# Reading substitutions in an antibody Fv against a DUF86 protein

The target was a DUF86 domain-containing protein from an Actinomycetes bacterium.

Target sequence: MAEERLILDYLQDILDAMAKARAFLGNMDRREFEQDERTSYAVIRALEVAGEAARHIPEEIVKRYPKIPWSDMIGMRNVLIHDYIEVDLEAVWLTVKDDLPEAEEEIKRTIEELSDD

Starting Fv, numbered sequentially along each chain: VH: DVQLQESGPSLVKPSQTLSLTCSVTGDSISSSSWSWIRKFPGNRLEYMGFVNKKGETAYNPSLKSRISITRDTSKNQYYLDLNSVTTEDTATYYCANTKKDYWGQGTLVTVSA VL: DIVLTQSPATLSVTPGNSVSLSCRASQSVQRLLHWYQQKSHESPRLLIKYIKTRVSGIPSRFSGSGSGTDFTLSINSVETEDFGMYFCQQSALFPYTFGGGTKLEIK

This is the structural model for those sequences.
Amino acid sequence: MAEERLILDYLQDILDAMAKARAFLGNMDRREFEQDERTSYAVIRALEVAGEAARHIPEEIVKRYPKIPWSDMIGMRNVLIHDYIEVDLEAVWLTVKDDLPEAEEEIKRTIEELSDD
Amino acid sequence: DVQLQESGPSLVKPSQTLSLTCSVTGDSISSSSWSWIRKFPGNRLEYMGFVNKKGETAYNPSLKSRISITRDTSKNQYYLDLNSVTTEDTATYYCANTKKDYWGQGTLVTVSA
Amino acid sequence: DIVLTQSPATLSVTPGNSVSLSCRASQSVQRLLHWYQQKSHESPRLLIKYIKTRVSGIPSRFSGSGSGTDFTLSINSVETEDFGMYFCQQSALFPYTFGGGTKLEIK
Repeated sequence: MAEERLILDYLQDILDAMAKARAFLGNMDRREFEQDERTSYAVIRALEVAGEAARHIPEEIVKRYPKIPWSDMIGMRNVLIHDYIEVDLEAVWLTVKDDLPEAEEEIKRTIEELSDD
Repeated sequence: DVQLQESGPSLVKPSQTLSLTCSVTGDSISSSSWSWIRKFPGNRLEYMGFVNKKGETAYNPSLKSRISITRDTSKNQYYLDLNSVTTEDTATYYCANTKKDYWGQGTLVTVSA
Repeated sequence: DIVLTQSPATLSVTPGNSVSLSCRASQSVQRLLHWYQQKSHESPRLLIKYIKTRVSGIPSRFSGSGSGTDFTLSINSVETEDFGMYFCQQSALFPYTFGGGTKLEIK
């Protein structure tokens, strides 16, 4: 129960961070995003939070839900932190636009399943 | 049109410094990141390092402290210095902007006594 | 460093047939996987960026797929101009690395 509650908290943190990244991006196209430093910093931070929370998900949950791109989220966080002098904003934009909608839906489904006991 | 051209010696003695220049026309080097990449005999490519638009650099750890990448924005050129070369540094050297897919034609540098 | 393993090392094909080239990463590179072509005596040329985004001017017979650690470059109906070396490259973790290459040659 206490351990399951912590897992749900981390999953919710992932979901909230993904939702924020998508909301911050809004309808910006790639060129607008690359030129808007305030927005790109906010999106990058949201992706870092999602990946950090994903690092706390136990291996048994990771294996149970293989449709969620756990290693990609963790990897993206690592890239953004370690390669901060050369952030690939096109890749960030594509990640939010093309990858997050499906990942967000899978996270929501996982939270619902785990909450049902 | 953007063009990149490597220039420098084709033969360097062991223990010396390999110095190359990349001349860029058609784009400003201060607006983007610029790289050095080399291709060894046997078709192995190695990403050596880059200089970004702020003038900050990143270097492949395999080159340790032997590598330096610098630029001169007034000449629209950037440079590679590779110290203490050995025969294992024999390669074709490319200057490139990999984000925009701009490449020089490559220059073969042979390290030989 | 992230190791990219390409297979096969050499691929012999008759023009008109289709091929798939494999690239496998030692850890997740997310979408930061790119494909280059290099013909004899030429500079590398970017074909596909971010797994599947074809660069402007690249023929539609080239396509990319995969995710995370397992990636494929597909060439439908190989043409004689396609023969040469193909490299995958990751830009997820510095130092950026290239695969060992696949040589595509005429059968």

All structures and binding effects described here came from computational prediction, not from experiments.

## 1. VL F94R

VL F94R rendered the binder more potent in the prediction. The phenylalanine in CDR-L3 had only grazed target D83, whereas arginine lay against that loop residue and formed a salt bridge with it. Giving the carboxylate a positive partner probably explained the gain, and the substitution was kept.

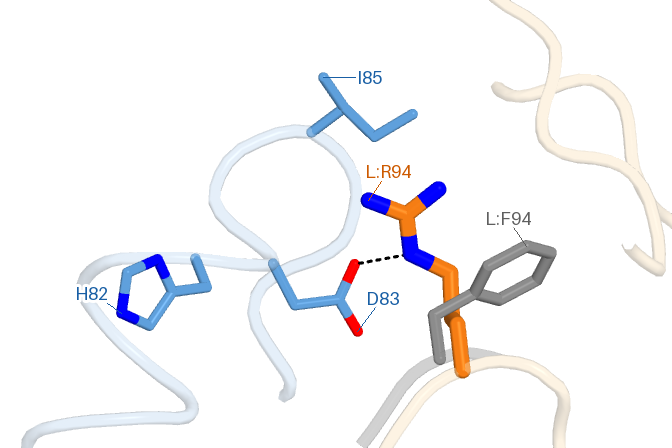
VL F94R is shown with target H82, D83 and I85, with the old side chain gray, the new one orange and target residues blue. Throughout, dashed lines are the polar contacts of just the one model drawn; only those that persist from model to model count as bonds in the text.

## 2. VH K99R

When VH K99R was modeled, the complex was about as stable as the best design so far. The CDR-H3 lysine already formed a salt bridge with target D88. Arginine retained it, packed against target E86 and D88, and added a salt bridge and a backbone hydrogen bond to E86. The extra contacts brought no clear benefit, and lysine stayed.

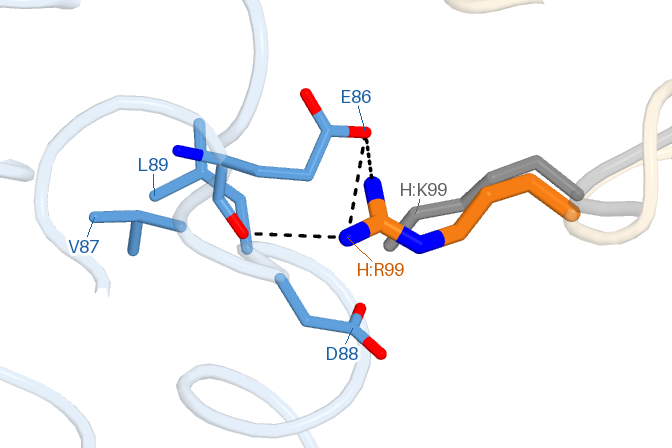
VH K99R is shown with target E86, V87, D88 and L89.

## 3. VH K99H/VL K49N

VH K99H/VL K49N yielded a looser predicted binder and was set aside. Histidine gave up the salt bridge to target D88, while asparagine at the VL framework position lost the one to target E90. VH E56 also left target I85. Removing positive charge beside these acids was a likely cause, though the substitutions' shares could not be separated.

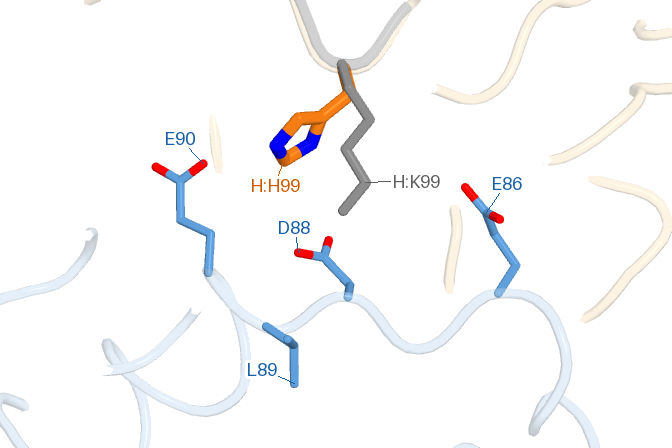
VH K99H is shown with target E86, D88, L89 and E90.

## 4. VL S28Y/L32Y

VL S28Y/L32Y lowered the predicted potency and was not kept. In CDR-L1, VL Y28 still hydrogen-bonded to target D72, as serine had, and also reached its backbone and target S71. VL Y32 preserved leucine's contact with target V79 and extended to D88 and A91. These broader contacts did not explain the decline.

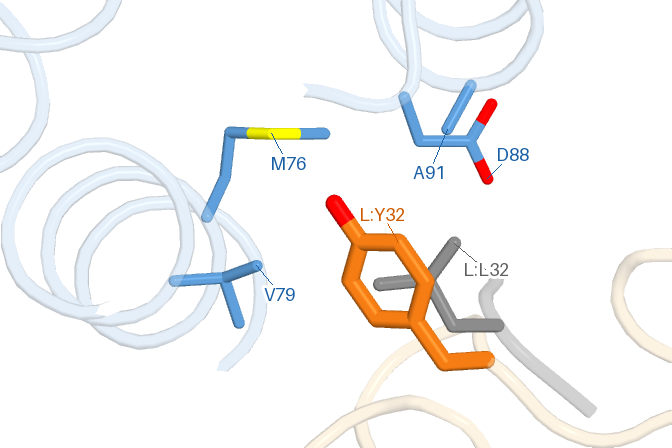
VL L32Y is shown with target M76, V79, D88 and A91.

## 5. VL Q30K

Modeling VL Q30K greatly destabilized the complex, so glutamine stayed. It had rested across target D72, G75 and M76 on a helix. Lysine held only D72, through packing and a backbone hydrogen bond, with no salt bridge, and VL S28 lost its bond to D72. The largely nonpolar surface at G75 and M76 seemed poorly suited to a charge, despite the acid nearby.

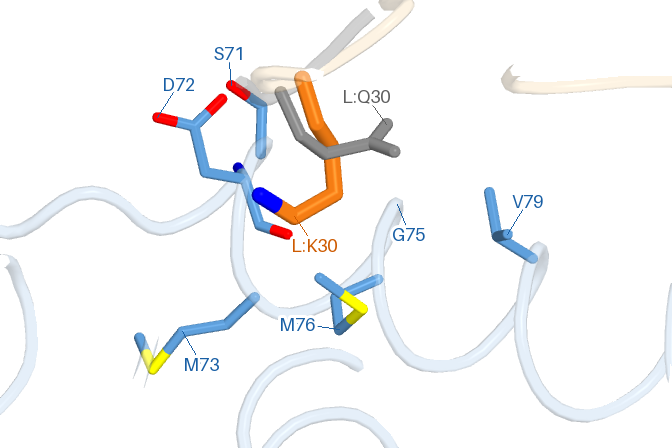
VL Q30K is shown with target S71, D72, M73, G75, M76 and V79.

## 6. VH F50M/E56V

VH F50M/E56V gave a binder predicted to match the best design so far, which remained in place. In CDR-H2, methionine kept phenylalanine's contact with target E86 but not I85, while valine took over glutamate's packing against I85. This edge of the interface apparently tolerated other nonpolar side chains.

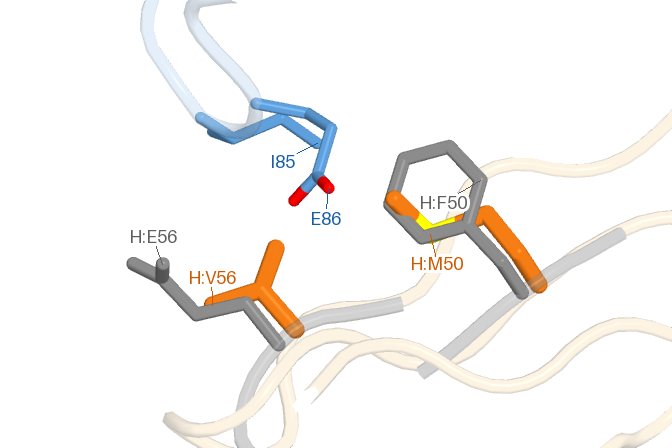
VH F50M/E56V is shown with target I85 and E86.

## 7. VH F50K/VL R31H

VH F50K/VL R31H made the binder far less potent in the model and was discarded. VH K50 traded packing on target I85 and E86 for a salt bridge to E86. VL R31 had touched target A91 and L94, hydrogen-bonded to T95 and formed a salt bridge with D99. Histidine lay against L94, T95 and D99, but offered D99 only a hydrogen bond.

VL L32 gained target A91, but VH N52 and E56 released target I85, and VL R94 packed less against target D83. The new salt bridge apparently could not offset these scattered losses.

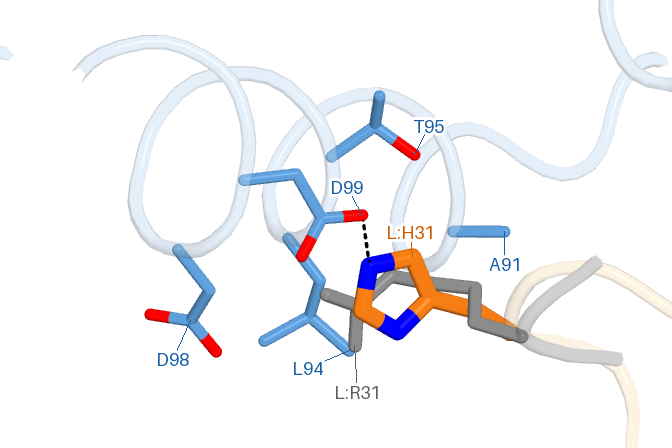
VL R31H is shown with target A91, L94, T95, D98 and D99.

## 8. VL S28L/A92D

When VL S28L/A92D was modeled, the complex was destabilized, and neither substitution was kept. Leucine could not replace serine's hydrogen bond to target D72. Aspartate in CDR-L3, like alanine, only skimmed target V79. VL L32 lost its packing on V79, although VL Y96 gained target D83. The lost contacts, or an added negative charge facing an acidic surface, may have been responsible.

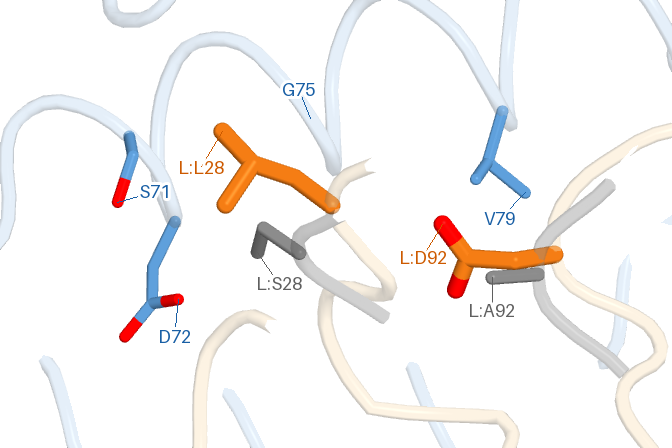
VL S28L/A92D is shown with target S71, D72, G75 and V79.

## 9. VL Q30I/R31K

VL Q30I/R31K yielded a tighter predicted binder and became the best design so far. Isoleucine left target D72 but still covered G75 and M76. Lysine retained the salt bridge to target D99 without arginine's contacts to A91, L94 and T95. VL K49 gained packing on target E90, while VL S28 lost its bond to D72 and VH K99 its bridge to D88.

A hydrophobic side chain on the helix, with the neighboring charge preserved, was a plausible explanation, but neither substitution was tested alone.

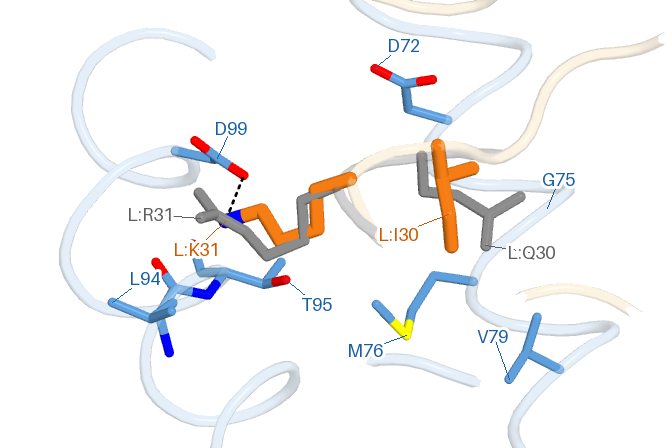
VL Q30I/R31K is shown with target D72, G75, M76, V79, L94, T95 and D99.

## 10. VH K99R/VL R94F

VH K99R/VL R94F left the predicted potency essentially unchanged and was not adopted. VH K99 now formed a salt bridge with target E86. Arginine preserved it, adding a hydrogen bond to the E86 backbone and packing on E86 and D88. Restoring VL F94 removed the salt bridge to target D83, so a gain at one site may have balanced a loss at the other.

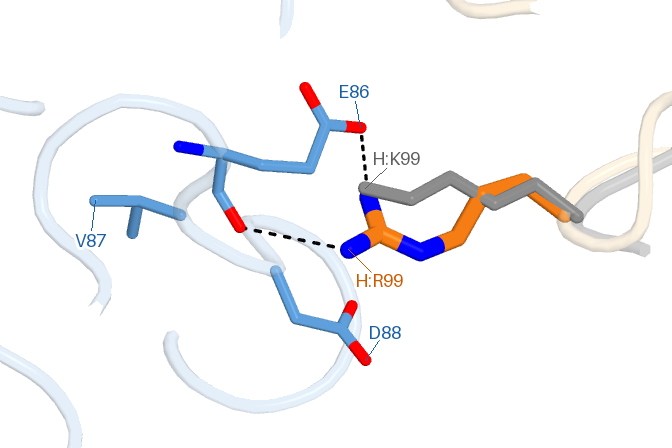
VH K99R is shown with target E86, V87 and D88.

## 11. VH A58K/K99R

With VH A58K/K99R, the modeled complex was stabilized, and both substitutions were carried forward. VH K58 in CDR-H2 only brushed target H82 and I85, much as alanine had brushed I85. VH R99 exchanged lysine's salt bridge to target E86 for a backbone hydrogen bond there and packing on D88. VL K31 gained packing and a hydrogen bond with target T95, while VL I30 lost M76.

Extra positive charge near an acidic surface may have helped. However, VH K99R alone had been neutral in an earlier design, and VH A58K was never isolated, so the credit belonged to the pair.

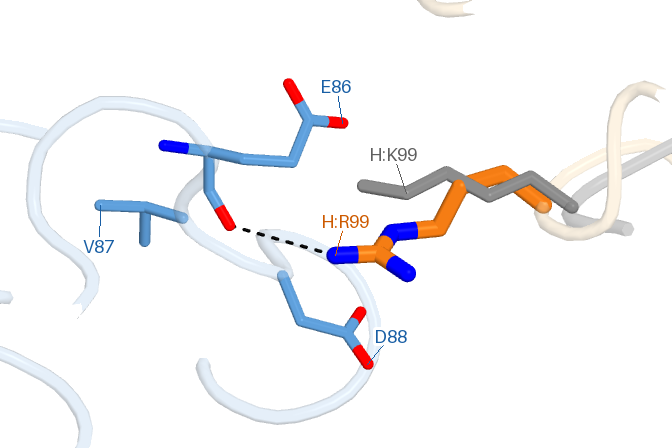
VH K99R is shown with target E86, V87 and D88.

## 12. VL L32V/Y50F

VL L32V/Y50F produced a far looser predicted binder and was dropped. The shorter valine no longer reached target V79. Phenylalanine in CDR-L2 kept tyrosine's packing on target D88, E90, A91 and L94, but lacked the hydroxyl that had bonded to D88.

VH S33 also lost target E86, and VH F50 and N52 lost I85. Gains elsewhere (VH N52 to target E86, VL S28 to D72, VL I30 to M76) did not compensate. Trimming these central side chains may have shifted how the whole Fv sat.

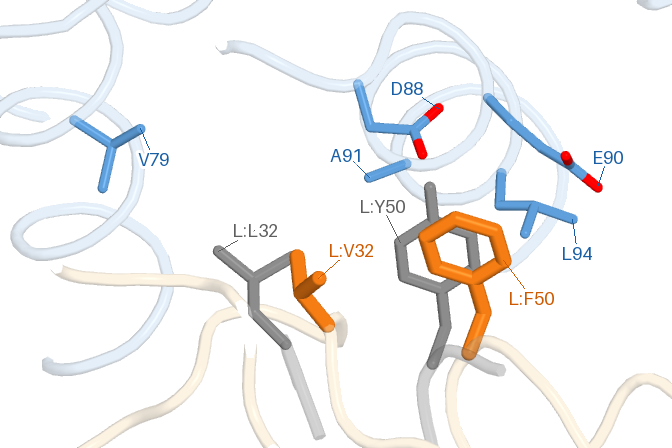
VL L32V/Y50F is shown with target V79, D88, E90, A91 and L94.

## 13. VL I30Y

VL I30Y rendered the binder less potent in the prediction, so isoleucine stayed. Isoleucine had lain against target D72 and G75. Tyrosine touched D72 and M76 and hydrogen-bonded to T95, while VL K31 lost its hold on T95. Like lysine earlier, tyrosine gave up G75, suggesting that this position needed to sit closely against that glycine.

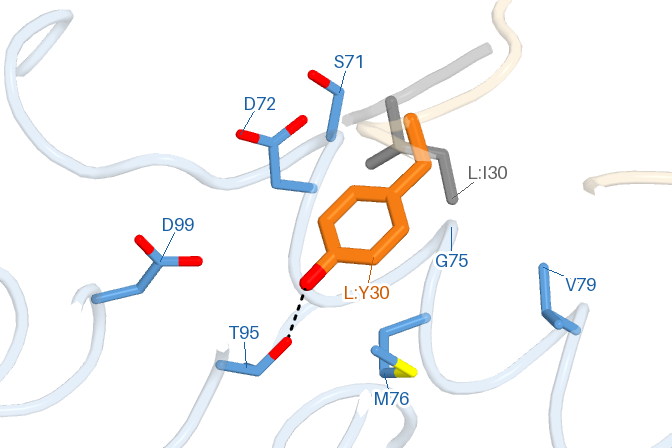
VL I30Y is shown with target S71, D72, G75, M76, V79, T95 and D99.

## 14. VH R99Q/VL L32E

When VH R99Q/VL L32E was modeled, the complex was severely destabilized, and the mutant was discarded. No reliable binding arrangement emerged, so its contacts could not be read. Glutamine removed a positive charge beside target E86 and D88, and glutamate put a negative one where leucine had met target V79. Either could have been costly.

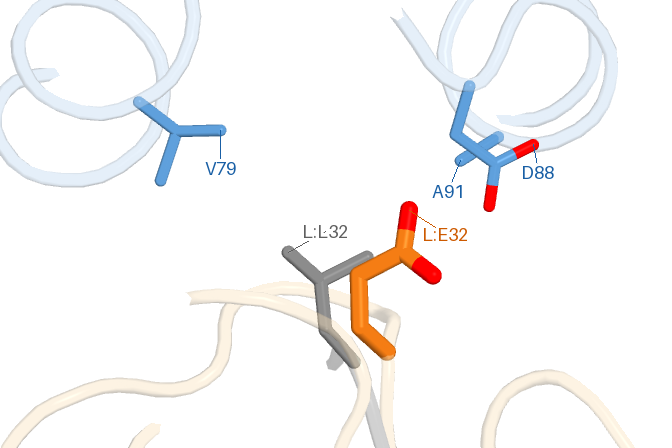
VL L32E is shown with target V79, D88 and A91.

## 15. VH N52R/VL Y50R

VH N52R/VL Y50R yielded a much looser predicted binder and was not kept. Again, the model could not place the Fv with confidence. The substitutions replaced an asparagine bonded to the target I85 backbone and a tyrosine spanning target D88, E90, A91 and L94. Positive charge was apparently no substitute for a close fit.

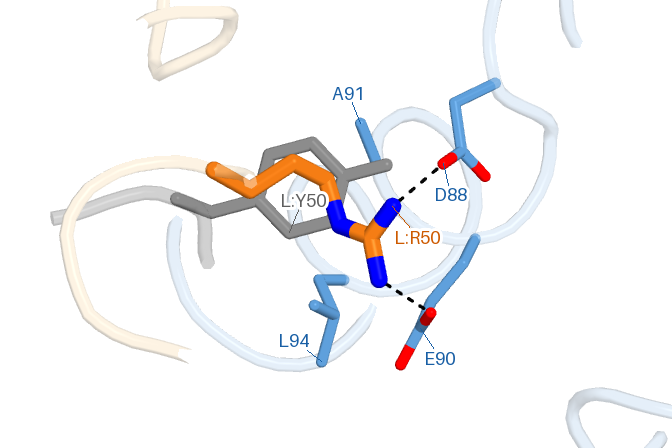
VL Y50R is shown with target D88, E90, A91 and L94.

## What the target asked of a binder

The best design overall was mutant 11, carrying VH A58K/K99R and VL Q30I/R31K/F94R. It was predicted to bind far better than the starting Fv, with a confidently modeled interface.

Final sequence: VH: DVQLQESGPSLVKPSQTLSLTCSVTGDSISSSSWSWIRKFPGNRLEYMGFVNKKGETKYNPSLKSRISITRDTSKNQYYLDLNSVTTEDTATYYCANTRKDYWGQGTLVTVSA VL: DIVLTQSPATLSVTPGNSVSLSCRASQSVIKLLHWYQQKSHESPRLLIKYIKTRVSGIPSRFSGSGSGTDFTLSINSVETEDFGMYFCQQSALRPYTFGGGTKLEIK

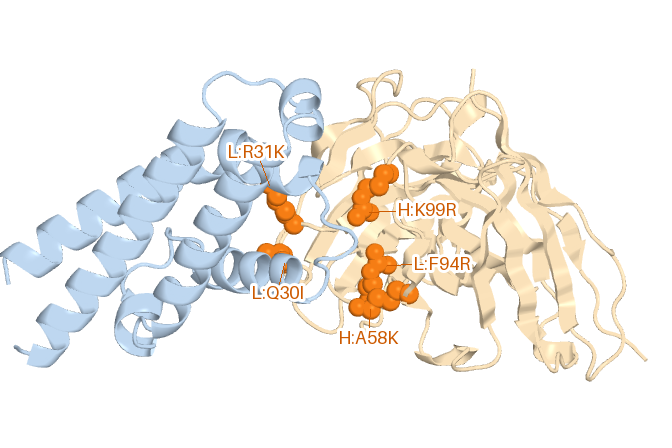
The whole final complex is shown with the target pale blue, the binder pale orange and the side chains that differ from the start as orange spheres.

The predictions favored positive side chains facing the target's acids: VL R94 at D83, VL K31 at D99, VL K49 at E90, and arginine or lysine at VH 99 beside E86 and D88. Of these, only VL R94 showed a benefit as a single substitution.

Against the target's helices, they favored a moderately sized, uncharged residue such as VL I30 over G75, leucine at VL 32 against V79, and tyrosine at VL 50, covering A91 and L94 while bonding to D88. On the target's I85–E86 loop, VH S33 and N52 supplied hydrogen bonds, and VH 50 accepted phenylalanine or methionine.

The predictions disfavored lysine or tyrosine at VL 30. They also disfavored, always in paired substitutions, removing positive charges, replacing VL S28, L32 or Y50, and putting charges on nonpolar patches. Additional contacts alone did not reliably improve predicted binding.